# Reshaping a nanobody against RimO

The target is the N-terminal MTTase domain of RimO, the ribosomal protein uS12 methylthiotransferase of Syntrophobacter fumaroxidans. The site spans a helix face, a neighboring strand and a loop.

Target sequence: KSAALVSLGCAKNLVDSESMVSQLIELGYEMTPEVSQAALILVNTCGFLESAVRESIDTVLQLAGYKASGSCEKLVVAGCMVQRYGKKLLGLLPEVDLFLGTSHCHALKSFIRDHEA

Starting nanobody: EVQLVESGGGVVQPGGSLRLSCAASGFGSGIQISYWYRQAAGIERELIASILSDGTTYYVKSVKGRFTISRDNSENTMYLQMNSLRAEDTGLYYCAKVLLSPDPSRPGIVGVRSYWGQGTLVTVSS

Here is the predicted structure of the unmutated complex.
């Protein structure tokens, strides 16, 4: 099973991306640069500028298309945008299976395991 | 050019120890996540241990307490200390890395790339 990372934003969120990628590998995913062929797409969002929030939302909406026309089974959105906007995102991005704020990035593995159970 | 070269494999009796090394070269800037995988004959590769850039480690249940992953950043070398070896530890051991680095051609995008070594054989037999 394969996973792709779409990491938006500055170098500051590299540490969170490292932690989340490591957790996906622990779950048995192989990382691939081919987003259209990935079973899990992880988006690490940026949200400290208005333009970054717009870019993040647009990117998630584009990637949600792979749930219908690609291989994507799970779309996971994490990072600064999720931390700042929380529940407001649920209605905007209904295709997303899991939202994780920056305070919860370390627990990605446990949330995925619970979702699969 | 990025290279990962494993060494230290060999034949050892049950209960014995081995230390594997993975020498890395050609890596640029970025965050490196380092792993050891193993593959027994007829089975898919399995992750056995990982180490993050801050030193945080993970081990699968079957090796936890027996194997220790570590690294020496001054030598760009990662290690796997294997103690209390069992016959089921026999296999080809690969080091691997995932590099997270800013994409120079796409501002604000972080690239992810995976790299694999060729493997070193460990045989545990009496």
């Amino acid at each position: 099973k394969s996973a792709a990372l779409v990491s938006l934003g500055c170098a500051k969120n590299l540490v969170d991306s490292e932690s989340m990628v490591s957790q996906l590998i622990e779950l048995g995913y192989e990382m691939t640069p081919e987003v259209s062929q990935a079973a899990l797409i992880l988006v690490n969002t940026c949200g400290f500028l208005e333009s970054a929030v717009r870019e993040s939302i647009d990117t998630v909406l584009q990637l949600a298309g792979y749930k219908a026309s690609g291989s994507c089974e799970k779309l996971v959105v994490a990072g600064c945008m999720v931390q700042r906007y929380g529940k407001k995102l649920l209605g905007l991005l209904p295709e997303v299976d899991l939202f994780l704020g920056t305070s919860h990035c370390h627990a990605l593995k446990s949330f995925i395991r619970d979702h699969e159970a | 050019e990025v290279q990962l070269v494993e060494s230290g494999g060999g034949v050892v009796q049950p209960g014995g120890s081995l230390r594997l090394s993975c020498a890395a070269s050609g890596f640029g800037s970025g965050i490196q996540i380092s792993y050891w995988y193993r593959q027994a004959a007829g089975i898919e590769r399995e992750l056995i241990a990982s180490i993050l850039s801050d030193g945080t480690t993970y081990y699968v249940k079957s090796v936890k307490g027996r194997f220790t992953i570590s690294r020496d950043n001054s030598e760009n070398t990662m290690y796997l200390q294997m103690n209390s070896l069992r016959a089921e530890d026999t296999g080809l051991y690969y080091c691997a890395k995932v590099l997270l680095s800013p994409d120079p051609s796409r501002p604000g995008i972080v690239g992810v790339r995976s790299y694999w070594g060729q493997g070193t054989l460990v045989t545990v037999s009496s």

Numbering runs sequentially along each chain, without an antibody scheme. The nanobody's binding loops, CDR1 to CDR3, gather around target Glu18 on the helix, and its Val110 makes a backbone hydrogen bond with target Ser7 in the strand.

All structures and binding effects here are computed predictions, with no experimental measurements behind them. Each variant is built on the best design so far, called the baseline, and compared with it. Replacements are always in the nanobody.

1. Should we expect histidine in place of Ile33 and asparagine in place of Ser53 to leave binding intact, or change it? Ile33 rests against target Glu18, Val21 and Ser22, while Ser53 makes two hydrogen bonds to Glu18. Predicted binding changes greatly for the worse, and no reliable bound arrangement emerges. The histidine ring may crowd the helix, but either replacement could be responsible.

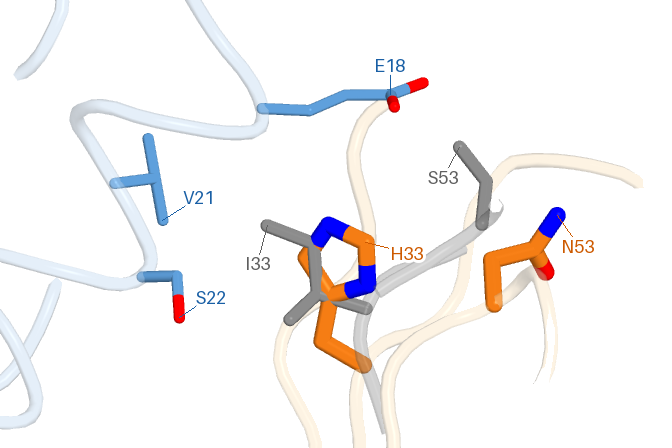
Histidine for Ile33 and asparagine for Ser53, with old side chains gray, new ones orange, and target Glu18, Val21 and Ser22 blue. These views use one predicted model apiece and draw its polar contacts as dashes; some don't hold up in repeat predictions, and the text doesn't count them.

2. Does it hurt to put aspartate in place of Ser53, a partner of target Glu18, and glutamate in place of Gly108, whose backbone bonds to target Gly9? No, the prediction is essentially neutral, and the baseline stays. Asp53 keeps only the backbone hydrogen bond, Glu108 loses its bond, and the two sit near like charges, target Glu18 and Glu55 respectively. New packing against the target strand may offset these costs.

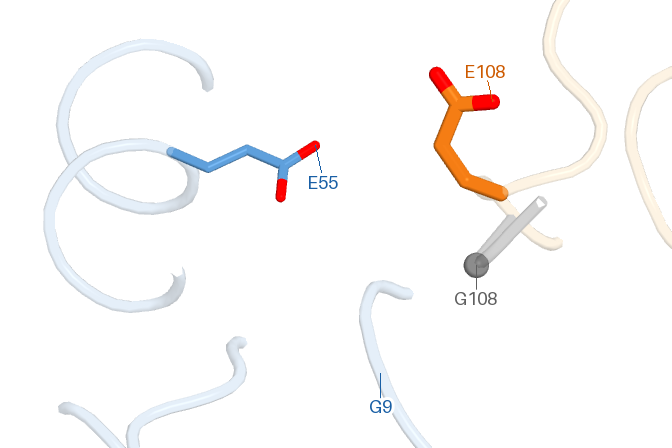
Glutamate in place of Gly108, with target Gly9 and Glu55.

3. What is the verdict on lysine in place of Leu100, which lies against target Leu14, Ser17 and Glu18: tighter, looser or the same? Much looser, by prediction, with no dependable placement of the nanobody. Although Glu18 offers an opposite charge, this CDR3 position probably needs a nonpolar side chain, since burying a charge is costly.

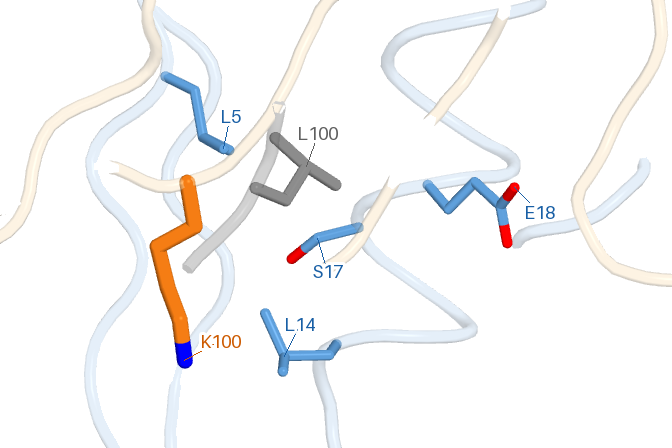
Lysine in place of Leu100, laid onto the earlier design's pose, with target Leu5, Leu14, Ser17 and Glu18.

4. Is binding tighter or looser with asparagine in place of Ser53 and methionine in place of Leu100, both of which contact target Glu18? Neither, really, in the model, so the baseline stands. Asn53 retains the backbone bond, and Met100 touches target Leu5, Ser17 and Glu18. Methionine plausibly preserves the greasy contact. Asparagine's acceptance here also points suspicion at the histidine in the first variant.

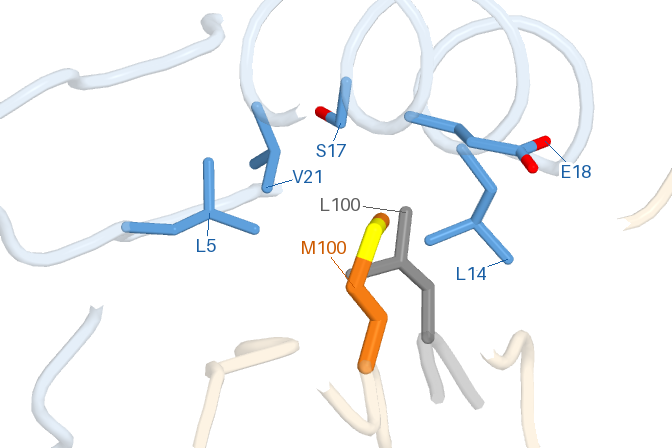
Methionine in place of Leu100, with target Leu5, Leu14, Ser17, Glu18 and Val21.

5. Will proline in place of Gln32, a CDR1 residue that only grazes target Glu18, alter binding or leave it intact? Computed binding stays about the same, and the proline is not kept. It makes no lasting contact. Its neighbors lose some packing on the helix while CDR3 gains some on the strand, perhaps an even trade.

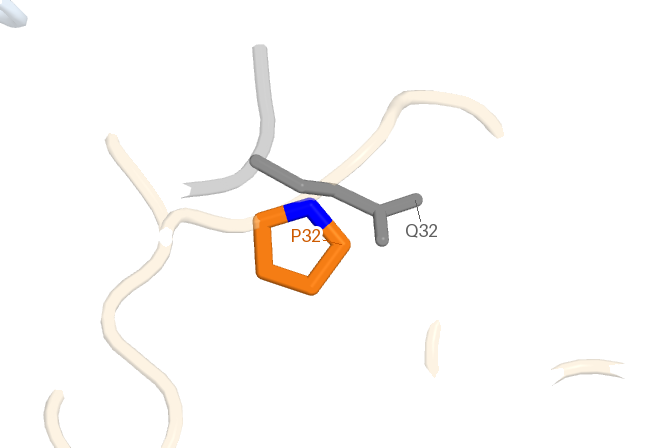
Proline in place of Gln32, with no target residue close enough to draw.

6. Before we order histidine in place of Tyr58, which leans on target Glu26 from CDR2, should we worry that it hurts? No, it is predicted to help greatly, and His58 enters the baseline. The histidine only brushes Glu26, while nanobody Leu100 gains target Leu5, and Ile109 gains target Val6 and Leu8. Those gains also appear in the neutral proline variant, so the contacts do not explain the improvement.

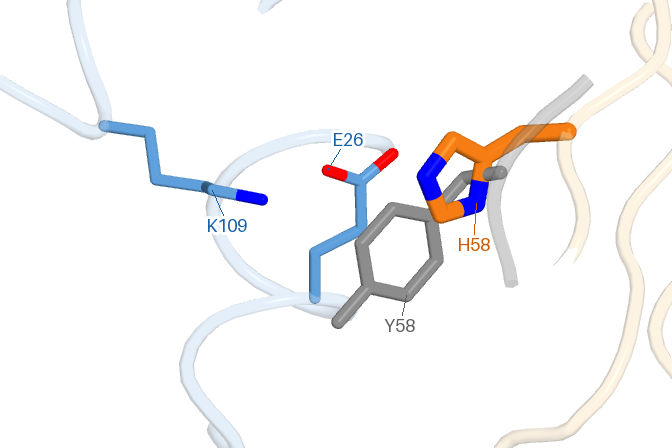
Histidine in place of Tyr58, with target Glu26 and Lys109.

7. Tighter, looser or the same with tyrosine in place of Ile33 and histidine in place of Leu52? Both old residues meet target Glu18 and Ser22, and Ile33 also reaches Val21. Far looser is the prediction, and the complex has no trustworthy geometry. Two rings may be too much so near the helix, though their effects cannot be separated.

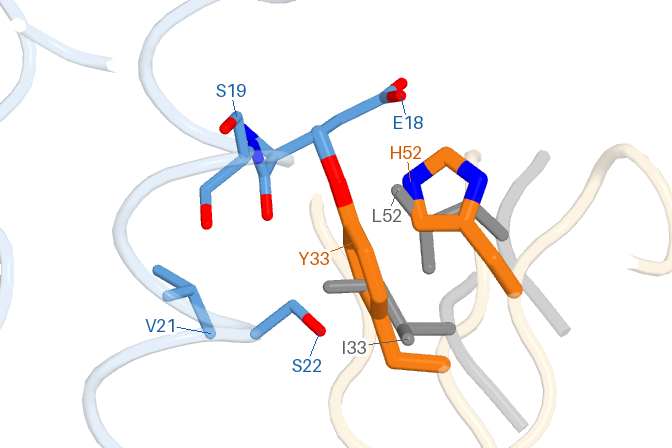
Tyrosine for Ile33 and histidine for Leu52, with target Glu18, Ser19, Val21 and Ser22.

8. Does phenylalanine in place of Leu52, alone against target Glu18 and Ser22, tighten or loosen binding? It loosens modelled binding sharply, leaving no convincing docked structure. Phenylalanine is hydrophobic like leucine, so the likely trouble is the size and shape of its rigid ring.

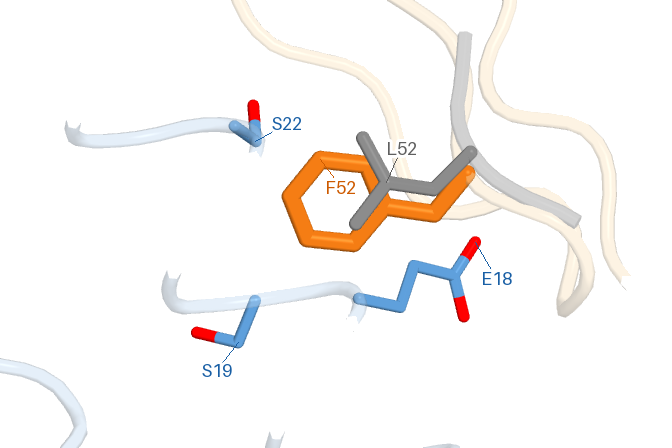
Phenylalanine in place of Leu52, with target Glu18, Ser19 and Ser22.

9. Should we expect any change from leucine in place of Val112 and tryptophan in place of Arg113? In the baseline, Val112 nestles among target Ala4, Leu5 and Met31, and Arg113 lies against target Pro33. Yes, predicted binding is far worse. Leu112 trades Ala4 for target Val21, Trp113 finds no stable partner, and other CDR3 contacts disappear. Added bulk at either position may shift the loop.

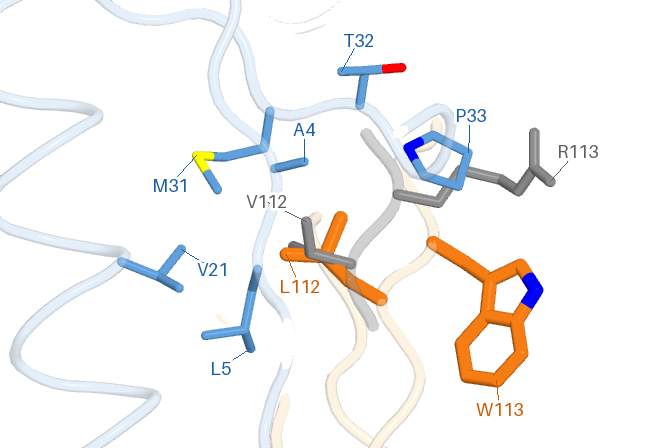
Leucine for Val112 and tryptophan for Arg113, with target Ala4, Leu5, Val21, Met31 and Pro33.

10. Is there any harm in alanine in place of Ser53, with its two hydrogen bonds to target Glu18? Yes, computed binding suffers badly, and no reliable pose remains. Alanine lacks the hydroxyl, yet aspartate and asparagine also give up the side-chain bond and are tolerated in their paired variants. Polarity here may therefore matter more than that particular bond.

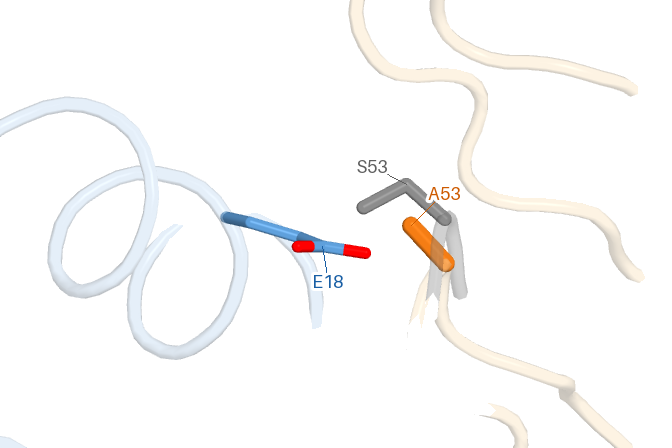
Alanine in place of Ser53, with target Glu18.

11. How would you judge valine in place of His58 together with serine in place of Arg106: tighter, looser or the same? His58 skims target Glu26, and Arg106 lightly touches target Val6 and Val35. Looser, the model says. Neither new residue holds a contact, so even light touches may contribute, although the loss cannot be assigned to one replacement.

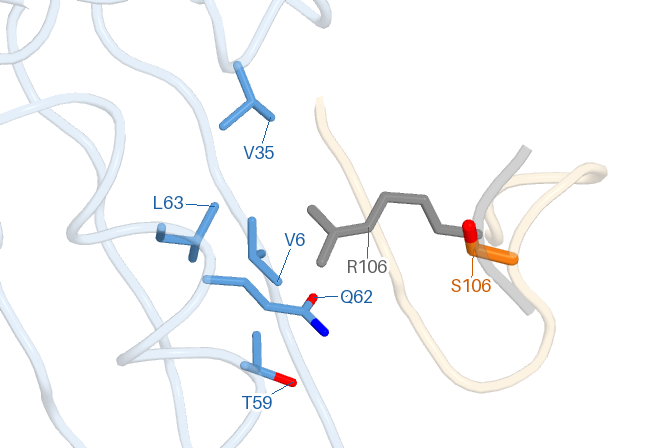
Serine in place of Arg106, with target Val6, Val35, Thr59, Gln62 and Leu63.

12. Tighter or looser after lysine in place of both Gly111, which just reaches target Leu5, and Arg113, which rests on target Pro33? Much looser, as predicted binding goes, with no credible arrangement to inspect. A long side chain may not fit where glycine approaches the strand, but losing the arginine could also count.

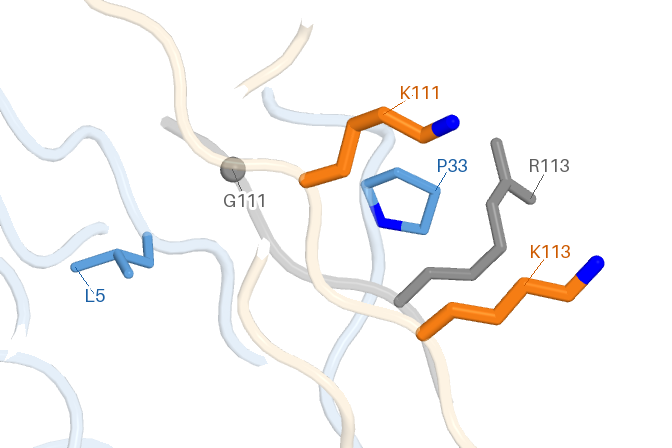
Lysine in place of both Gly111 and Arg113, with target Leu5 and Pro33.

13. Do serine in place of Ile33 and aspartate in place of Gly108 leave binding intact, or change it? Ile33 contacts target Glu18, Val21 and Ser22, while Gly108 now only skirts target Ser7, Leu8 and Gly9. They change predicted binding for the better, and both join the baseline. Ser33 touches just Glu18, and Asp108 sits near the like charge of target Glu55. These contacts offer no clear explanation. A smaller, polar residue at 33 may suit the acidic helix, but neither replacement is tested alone.

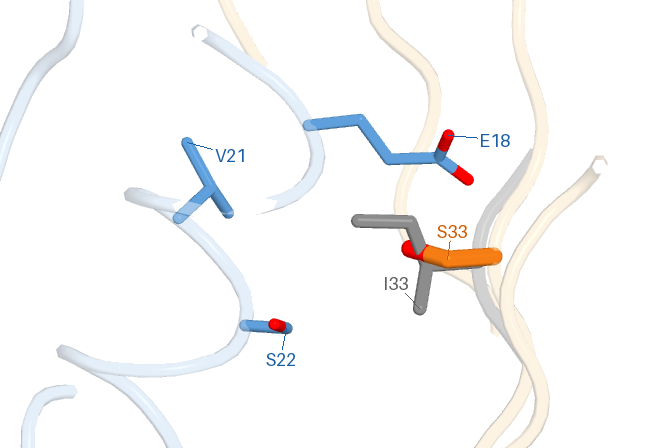
Serine in place of Ile33, with target Glu18, Val21 and Ser22.

14. Would asparagine in place of Gly111, in glancing contact with target Leu5, hurt binding? Yes, binding is expected to suffer. Asn111 makes no steady contact, the backbone bond from nanobody Val110 to target Ser7 disappears, and packing on target Ala4 and Val6 is lost. Glycine probably permits the backbone shape that pairs CDR3 with the strand.

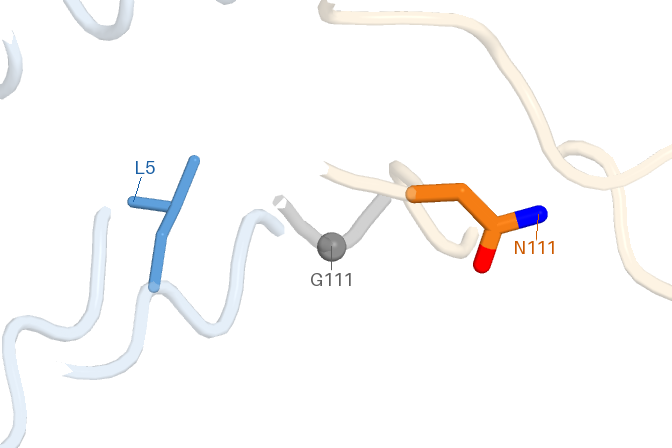
Asparagine in place of Gly111, with target Leu5.

15. What is your call on tyrosine in place of Arg113, the neighbor of target Pro33: tighter, looser or the same? Looser, in the prediction. Like tryptophan earlier, tyrosine fails to hold Pro33, and CDR3 loses contacts with target Ala4, Leu5 and Val6. Arginine's reach and flat, charged tip may help seat the loop.

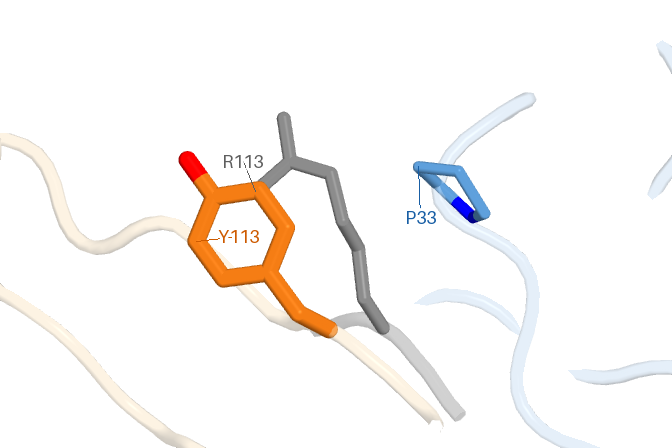
Tyrosine in place of Arg113, with target Pro33.

16. Is binding tighter or looser with aspartate in place of Ile31 and valine in place of His58? Ile31 covers target Leu14 and Glu18, and His58 now sits against target Glu26. Modelled binding is far looser. Asp31 has no stable contact, Val58 scarcely meets Glu26, and nanobody Ser33, Leu52 and Ser53 each lose an interaction with Glu18. Repulsion between Asp31 and Glu18 is a plausible cause, though Val58 also features in an earlier setback.

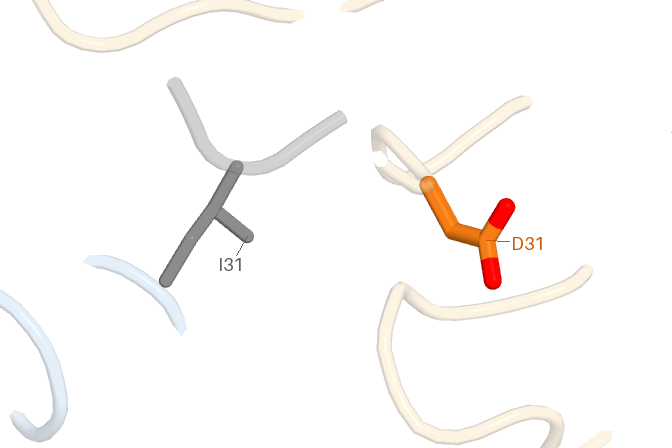
Aspartate in place of Ile31, with the old binder laid onto the new pose and no target residue close enough to draw.

The best design is variant 13, which carries Ser33, His58 and Asp108. It is predicted to bind far better than the starting nanobody, with a confidently modelled interface.

Final sequence: EVQLVESGGGVVQPGGSLRLSCAASGFGSGIQSSYWYRQAAGIERELIASILSDGTTHYVKSVKGRFTISRDNSENTMYLQMNSLRAEDTGLYYCAKVLLSPDPSRPDIVGVRSYWGQGTLVTVSS

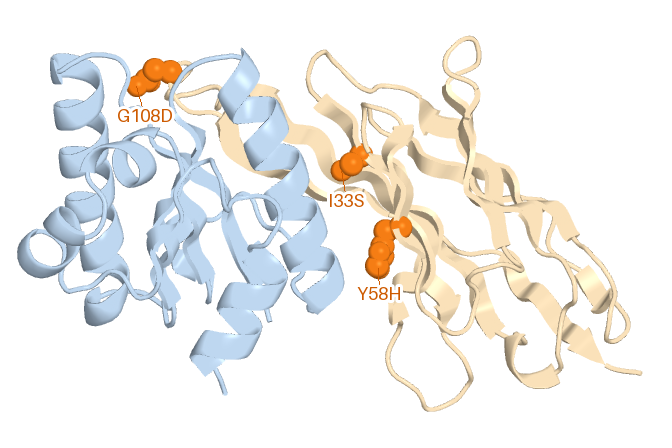
The whole final complex, with the target pale blue, the nanobody pale orange and the side chains that differ from the start as orange spheres.

On the helix, the predictions favor a binder that surrounds target Glu18 with nonpolar side chains at 31, 52 and 100 and a small polar one at 53. Histidine is preferred at 58, beside target Glu26, and serine at 33 is favored in combination with aspartate at 108. Nanobody Tyr35 and Leu47 cover target Ile25, and Arg45 forms a salt bridge with target Glu30, although these positions are never varied.

Along the strand and loop, the predictions favor keeping the backbone bond from Val110 to target Ser7, with glycine at 111, arginine at 113 and, less certainly, compact valine at 112. They argue against lysine at 100, alanine at 53, a side chain at 111 and aromatic rings at 52 or 113. On the evidence of paired replacements only, they also discourage rings at 33, an acid at 31 and valine at 58.